Designing an antibody against an HNH nuclease domain-containing protein

The surface of this HNH nuclease domain-containing protein mixes cysteines and hydrophobic side chains with amides and charged groups. A binder has to cover the nonpolar atoms without stripping water from polar ones that it cannot pair with. Here the binder is an antibody Fv, the paired variable domains of a heavy and a light chain. All structures and outcomes below come from computation rather than measurement.

Target sequence: MNNRKKRDNKLYSVTRKQAYERDNGQCVICGYRAEQCHHIVFRSQGGLSDLRNLACLCMQCHNQAHGVFAKEIRKHLLEEIEKRTDEYEKMQN

Starting antibody: VH: EVTLKESGPALVKPTQTLTLTCTFSGFSDDLDIGLLGWIRQPPGKALEWLANILWLEEKNYNPSLKNRLTISKDTSKNQVVLTMTNMDPVDTATYYCARSKGAGYQVWGQGTMVTVSS VL: DIQMTQSPSSLSASVGDRVTITCLASEDINNFLAWYQQKPGKAPKLLIYAASNLKSGVPSRFSGSGSGTDYTLTISSLQPEDFATYYCQQQYNLIGTFGGGTKVEIK

Backbone model:
């Protein structure tokens, strides 16, 4: 594991918990309980574990995020997570 | 701003089928809709969940009413439709449409009163 | 099916009283619980989500607590506008079962 992956894994251990707190443990798309912390820009595509690149998803919506609706879901999540993260960071003060 | 409004008949005769429409607005796209649900409340009684529909039209029904309920969505008209067959006086209630994207039902319609009598 | 048992079914209280309402789930719902206020002739209004988070604009006299199967709504100092019926709702599954409600009446 190279140093970039090690740094991102350390970041993820923190931001994964923050994403669950921000998203109330619920799927950002449908509101069902989250089962995955999804990278909006996939790690395979160079996506990192910054909080603004993470969204809690249920199994069904996570599967769709990797399926035929991937492009539509990515666009939606980027907009929604930006709003949620802005509010979450205000509340941390 | 997201808004919901229920519409349908105020009076239904026993055995008839009730059709209720929830008209929604203020959503940016289908994924923004999340989950739309129907909840009813008989006069002076508790809230009772009936059905919901998700953005991929996955549908869930109250098990005790499943054989009487049908929910559908028409995104082109910004509508969700609930039908309930074989209406009976005990089905007299206010019927609400509500929306959730987690964190509870944050947006409710005003409700529509449906009376079932001969 | 997750069943929600809410107690008491009704209570009488005076302005200024501390009011406590409980909600018991038939299984662990992992803090996926909402509280609603409903006044006569009105739609329910969301007060608390995820067991303890106040919705924006809800007065700080409302608080939620609990975990697992046991949850509590507390009104620290009852106000005239708080006389209403309160409902809990589990949000652990897509069905979203409501409790039976608690009517808070003026003494």
């Amino acid at each position: 594991m190279n140093n970039r992956k090690k740094r991102d894994n350390k970041l993820y251990s923190v931001t994964r918990k923050q994403a669950y707190e921000r998203d109330n443990g619920q799927c950002v798309i449908c509101g069902y309980r989250a089962e995955q912390c999804h990278h909006i820009v996939f790690r395979s595509q160079g996506g990192l574990s910054d909080l603004r690149n993470l969204a809690c998803l249920c199994m069904q919506c996570h599967n769709q995020a990797h399926g035929v609706f991937a492009k539509e879901i990515r666009k939606h999540l980027l907009e929604e997570i930006e709003k949620r993260t802005d509010e979450y960071e205000k509340m941390q003060n | 701003e997201v808004t919901l409004k229920e519409s349908g008949p105020a009076l239904v005769k026993p055995t008839q089928t009730l059709t209720l429409t929830c008209t929604f607005s203020g959503f940016s796209d289908d994924l923004d809709i999340g989950l739309l649900g129907w909840i009813r409340q008989p006069p002076g009684k508790a809230l009772e969940w009936l059905a919901n529909i998700l953005w991929l039209e996955e549908k869930n029904y109250n098990p005790s009413l499943k054989n009487r309920l049908t929910i559908s969505k028409d995104t082109s008209k910004n509508q969700v439709v609930l039908t309930m067959t074989n209406m009976d006086p005990v089905d007299t209630a206010t019927y609400y449409c509500a929306r959730s994207k987690g964190a509870g039902y944050q947006v409710w319609g005003q409700g529509t009163m449906v009376t079932v009598s001969s | 099916d997750i069943q929600m048992t809410q107690s008491p079914s009704s209570l009488s209280a005076s302005v200024g009283d501390r009011v406590t309402i409980t909600c018991l789930a038939s299984e662990d719902i992992n803090n996926f619980l909402a509280w609603y206020q409903q006044k006569p002739g009105k739609a329910p209004k969301l007060l608390i989500y995820a067991a303890s988070n106040l919705k924006s604009g809800v007065p700080s006299r409302f608080s939620g607590s609990g975990s697992g199967t046991d949850y509590t709504l507390t009104i620290s100092s009852l106000q005239p506008e708080d006389f209403a019926t309160y409902y809990c709702q589990q949000q652990y599954n897509l069905i979203g079962t409501f409790g039976g409600g608690t009517k808070v009446e003026i003494k």

Numbering runs sequentially along each chain. Antibody residues are marked heavy or light, and all others belong to the target. Each mutant is made from, and compared with, the best design so far, called the template. The starting antibody has no reliably modelled position on the target.

Problem: What do heavy Leu31Lys, heavy Glu58Asp and light Tyr92Thr do together?

Solution: The mutant is inferior by the score and is set aside. Neither it nor the template settles into a dependable pose, so contacts cannot explain the difference.

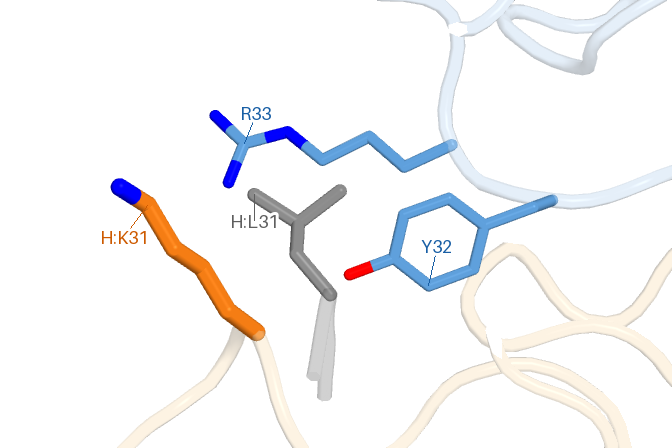
Heavy Leu31Lys near target Tyr32 and Arg33, with the old binder laid onto the new pose, the old side chain gray, the new one orange and the target blue. Here and below, any dashes link polar atoms that lie close in one sampled model; only those that persist from model to model count as bonds in the text.

Problem: How does the combination of heavy Leu56Phe, heavy Ala103Lys and light Gly96Ser fare?

Solution: It is superior by the score and becomes the template. A credible pose appears, with heavy Phe56 in CDR-H2 lying against Ile29, Cys61, Gln64, Phe69 and Ile73, a largely nonpolar patch suited to a ring. The backbone of heavy Lys103 in CDR-H3 hydrogen-bonds to Gln26, while light Ser96 in CDR-L3 touches and hydrogen-bonds to Tyr32. No single mutation can be given the credit.

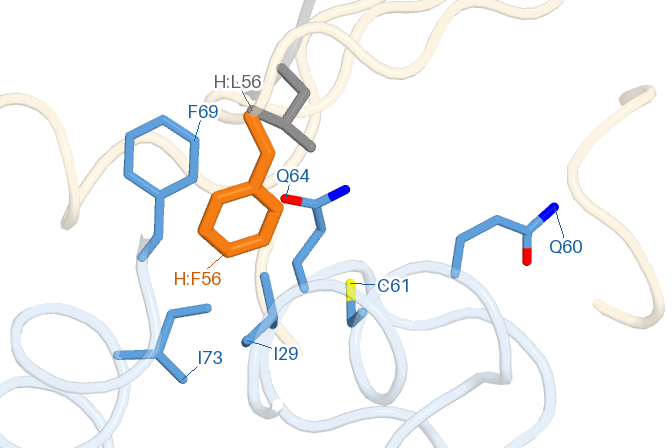
Heavy Leu56Phe with target Ile29, Cys61, Gln64, Phe69 and Ile73.

Problem: What follows from heavy Leu54Tyr, light Phe32Trp and light Tyr92Trp?

Solution: Together they are predicted to destabilize the complex. In the template, heavy Leu54 meets Cys61, light Phe32 in CDR-L1 covers Gly25, Gln26 and Arg33, and light Tyr92 holds Arg33 through packing and a backbone hydrogen bond. The mutant can no longer be placed reliably. Added bulk may be responsible, but the three changes cannot be separated.

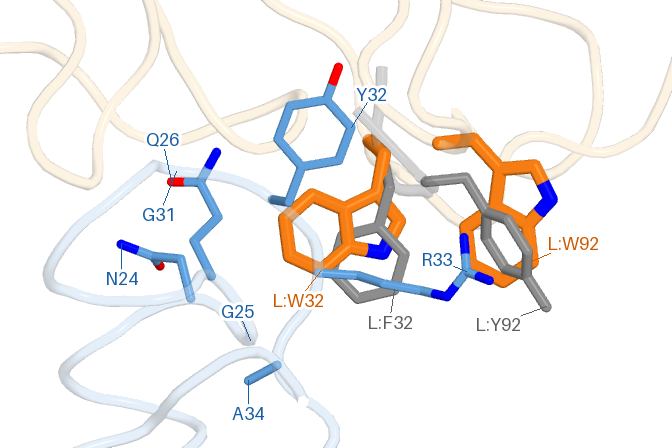
Light Phe32Trp and light Tyr92Trp with target Gly25, Gln26, Tyr32 and Arg33.

Problem: What happens with heavy Leu54Phe alone?

Solution: This mutant is far superior by the score and is the new template. Where leucine reaches only Cys61, phenylalanine extends from CDR-H2 across Cys30, Gln60 and Cys61. Its flat, nonpolar face probably suits the polarizable cysteine sulfurs. Elsewhere, heavy Lys101 gains a hydrogen bond to His76, and heavy Phe56 loses contact with Ile73.

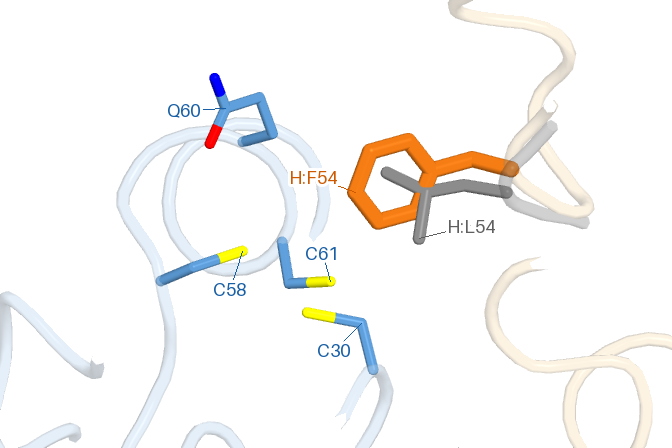
Heavy Leu54Phe with target Cys30, Cys58, Gln60 and Cys61.

Problem: What is the effect of heavy Ser100Asp in CDR-H3?

Solution: A large destabilization is predicted. Serine hydrogen-bonds to the backbone of Cys30, whereas aspartate only grazes Cys30 and Gly31. A carboxylate cannot donate a hydrogen bond and is costly to bury, which may explain the result. Light Tyr49 gains contact with Asn24, but heavy Lys103 loses its bond to Gln26, and Tyr32 loses a bond from heavy Tyr105 and packing from light Gln91.

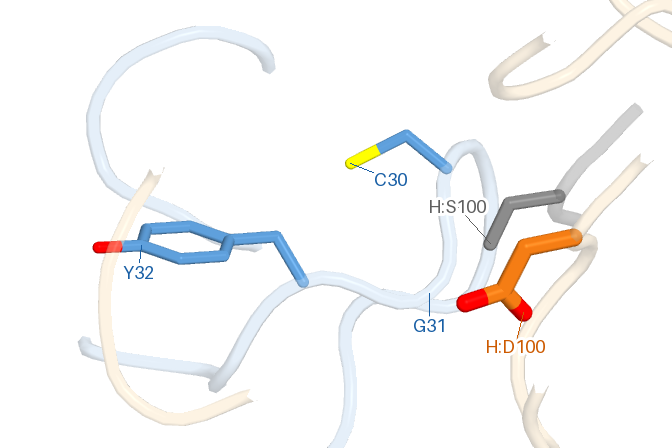
Heavy Ser100Asp with target Cys30, Gly31 and Tyr32.

Problem: How does a mutant with heavy Trp55Glu, heavy Phe56His and light Gln91Met compare?

Solution: By the score it is far inferior, and its pose becomes uncertain. In the template, heavy Trp55 and heavy Phe56 both rest on Phe69, while light Gln91 engages Gln26, Tyr32 and Arg33. Putting more polar groups beside Phe69 plausibly costs hydrophobic contact, although no mutation is tested separately here.

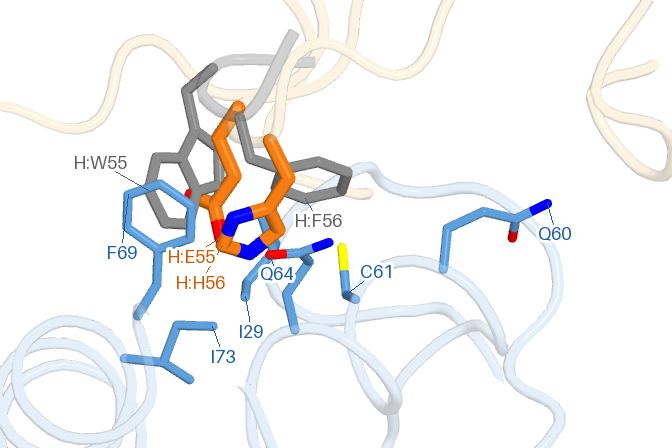
Heavy Phe56His and heavy Trp55Glu, laid onto the template's pose, with target Ile29, Gln64, Phe69 and Ile73.

Problem: What does light Leu94Pro do in CDR-L3?

Solution: It is predicted to destabilize the complex, so leucine stays. Leucine lies against Tyr32 and Gln60, which proline scarcely reaches, and heavy Tyr105 loses its hydrogen bond to Tyr32. Proline's shorter reach and constrained backbone could both contribute.

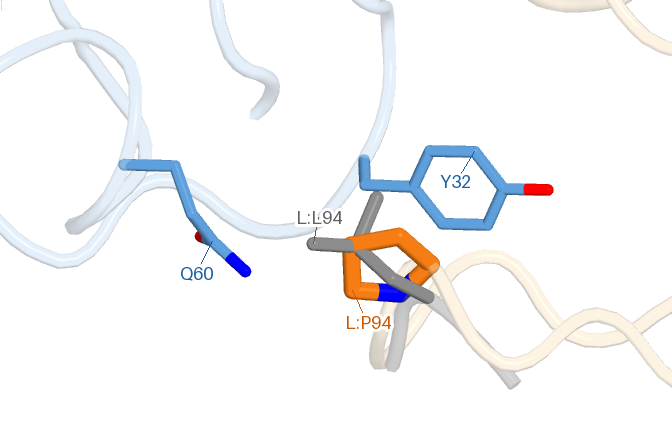
Light Leu94Pro with target Tyr32 and Gln60.

Problem: What comes of heavy Lys103Asn?

Solution: The score is essentially unchanged, and the template keeps lysine. Both residues bond to Gln26 through their backbone, and asparagine adds a side-chain hydrogen bond to it. The extra bond may do little more than replace one with water.

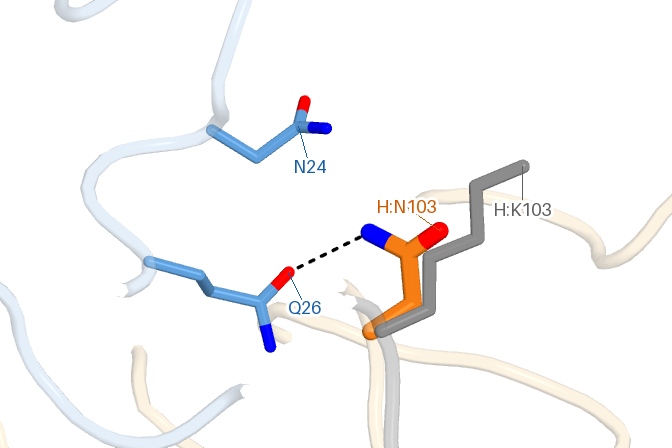
Heavy Lys103Asn with target Asn24 and Gln26.

Problem: How does the complex respond to heavy Phe54Trp?

Solution: It is predicted to be strongly destabilized. Tryptophan keeps Cys30 and Gln60 but gives up Cys61. Neighbors shift too: heavy Trp55 reaches Gln64 and the backbone of light Leu94 bonds to Tyr32, while heavy Tyr105 and light Gln89 lose their bonds to Tyr32. Leucine thus seems too small for this spot and tryptophan too large.

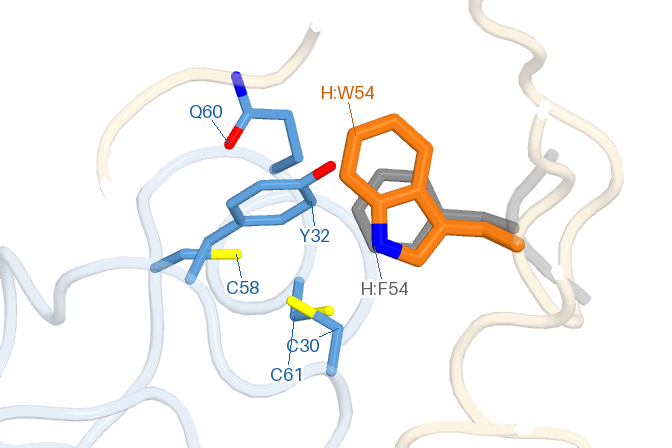
Heavy Phe54Trp with target Cys30, Tyr32, Cys58, Gln60 and Cys61.

Problem: Heavy Phe56Tyr adds a hydroxyl to the ring. What is the result?

Solution: The mutant is far inferior by the score. The ring still meets Gln60, Cys61 and Gln64, but leaves Phe69. Heavy Phe54 also comes away from Gln60 and Cys61, and new contacts from heavy Trp55 and heavy Lys101 do not compensate. Accommodating the hydroxyl appears to disturb the whole aromatic cluster.

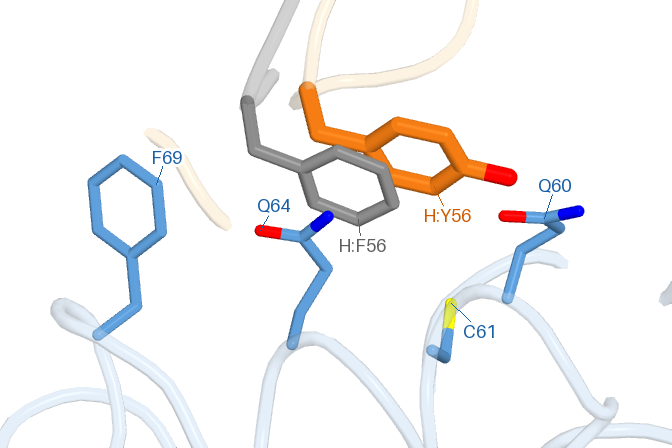
Heavy Phe56Tyr with target Gln60, Cys61, Gln64 and Phe69.

Problem: Where does heavy Gly102Gln, in CDR-H3, leave the design?

Solution: It leaves it inferior by the score. Glycine sits lightly along the stretch from Gln26 to Gly31. Glutamine hydrogen-bonds to Glu80 and leans on Arg84, but the backbone bond from heavy Lys103 to Gln26 disappears. Glycine probably lets the loop follow the target more closely.

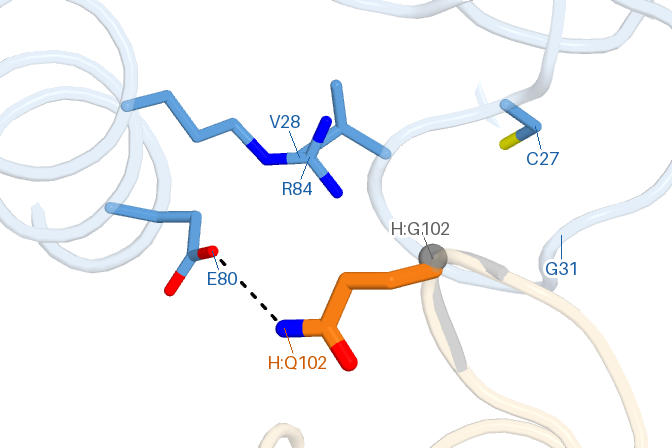
Heavy Gly102Gln with target Cys27, Val28, Gly31, Glu80 and Arg84.

Problem: What does light Ser96Ala change?

Solution: Removing the hydroxyl is predicted to destabilize the complex. Alanine cannot make serine's hydrogen bond to Tyr32 and hardly contacts that residue, and light Gln91 loses its packing there as well. This suggests that the serine contributes in its own right.

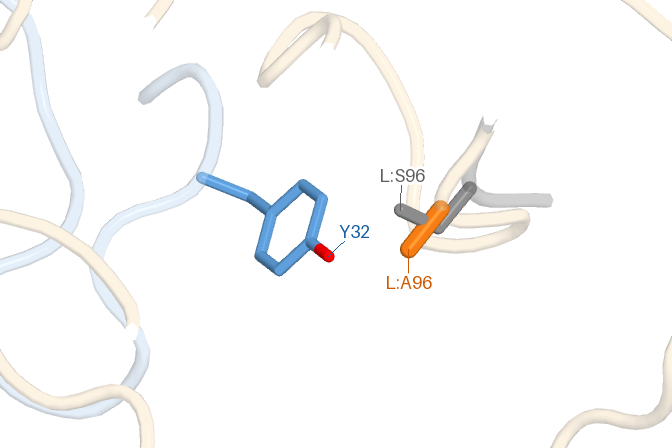
Light Ser96Ala with target Tyr32.

Problem: How does heavy Leu31Ala, in CDR-H1, fare?

Solution: It is predicted to stabilize the complex and is carried forward. Leucine contacts Glu72, Ile73 and His76 on a target helix. Alanine keeps only His76, but heavy Asp29 and heavy Asp32 now settle against that histidine too. The smaller side chain may let the loop seat better, even though heavy Asp30 comes near the like charge of Glu72.

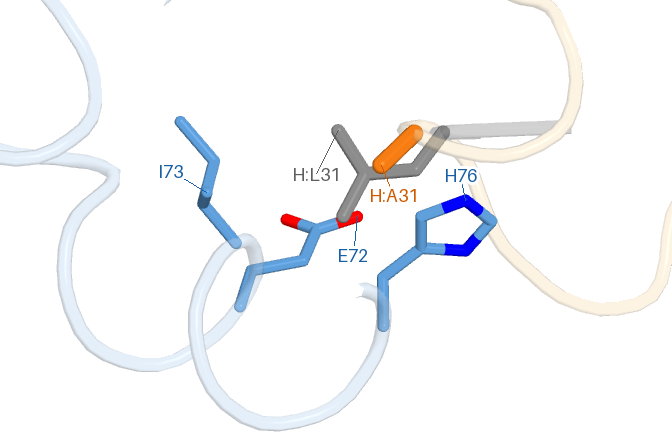
Heavy Leu31Ala with target Glu72, Ile73 and His76.

Problem: What is the effect of heavy Asp30Leu?

Solution: Mutant and template are about level by the score, so aspartate remains. Leucine removes the negative charge near Glu72 but finds no lasting contact. Heavy Trp55 loses touch with Glu72, and light Tyr49 with Asn24, perhaps offsetting any relief from repulsion.

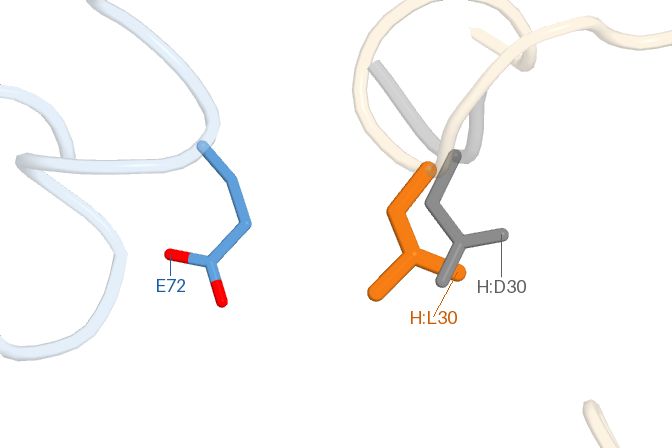
Heavy Asp30Leu with target Glu72.

Problem: Heavy Asp32Glu lengthens an acidic side chain. What follows?

Solution: The result is inferior by the score. Aspartate rests against His76, whereas glutamate carries its charge close to Glu79, where repulsion is likely. Heavy Asp29 also loses its packing and hydrogen bond with His76.

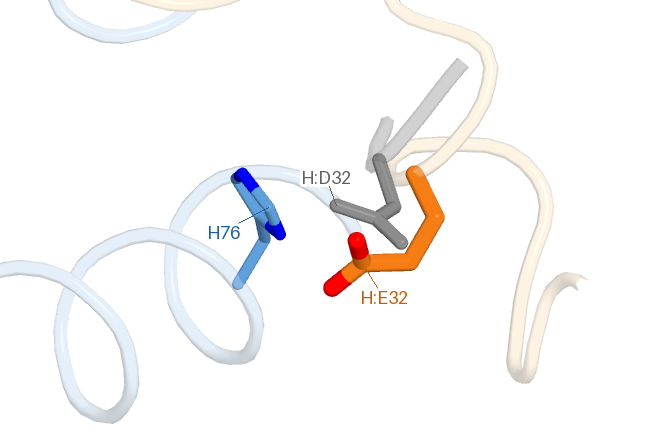
Heavy Asp32Glu with target His76.

Problem: What does light Gln91Leu do in CDR-L3?

Solution: The mutant is superior by the score and replaces the template. Leucine preserves the packing on Tyr32 and the backbone-to-backbone hydrogen bond with Arg33. Glutamine's bond to Gln26 is lost, as is the bond from light Gln89 to Tyr32. The contacts alone do not explain the gain, though a nonpolar side chain may be cheaper to bury beside the ring.

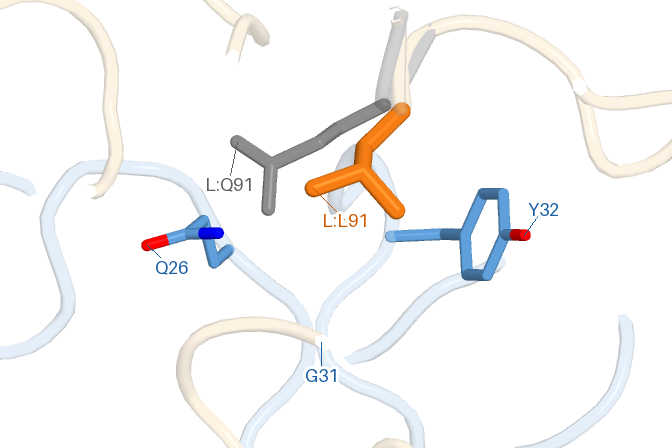
Light Gln91Leu with target Gln26, Gly31 and Tyr32.

This last mutant is the best design overall, far superior to the start by the score and with a confidently predicted interface. It carries heavy Leu31Ala, heavy Leu54Phe, heavy Leu56Phe, heavy Ala103Lys, light Gln91Leu and light Gly96Ser.

Final antibody: VH: EVTLKESGPALVKPTQTLTLTCTFSGFSDDADIGLLGWIRQPPGKALEWLANIFWFEEKNYNPSLKNRLTISKDTSKNQVVLTMTNMDPVDTATYYCARSKGKGYQVWGQGTMVTVSS VL: DIQMTQSPSSLSASVGDRVTITCLASEDINNFLAWYQQKPGKAPKLLIYAASNLKSGVPSRFSGSGSGTDYTLTISSLQPEDFATYYCQQLYNLISTFGGGTKVEIK

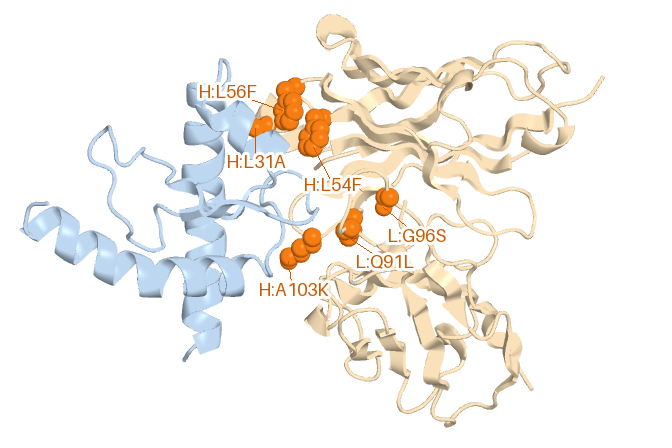
The final complex, with the target pale blue, the antibody pale orange and side chains that differ from the start as orange spheres.

The predictions favor a binder that covers target Cys30, Gln60, Cys61 and Phe69 with aromatic rings: phenylalanine at heavy 54 and heavy 56, with heavy Trp55 between them. Around target Tyr32, they favor leucine at light 91 and light 94, along with hydrogen bonds from light Ser96 and heavy Tyr105. CDR-H3 does best with small residues, heavy Ser100 and heavy Gly102, that bond to the target's backbone. Facing target His76, the short side chains of heavy Ala31 and heavy Asp32 are preferred. Heavy 30 and heavy 103 each tolerate the single substitution tried.

The predictions argue against a larger ring at heavy 54, a hydroxyl at heavy 56, a carboxylate at heavy 100, a longer acid at heavy 32 and proline at light 94. On this surface, a close fit that preserves neighboring contacts is expected to count for more than an added hydrogen bond.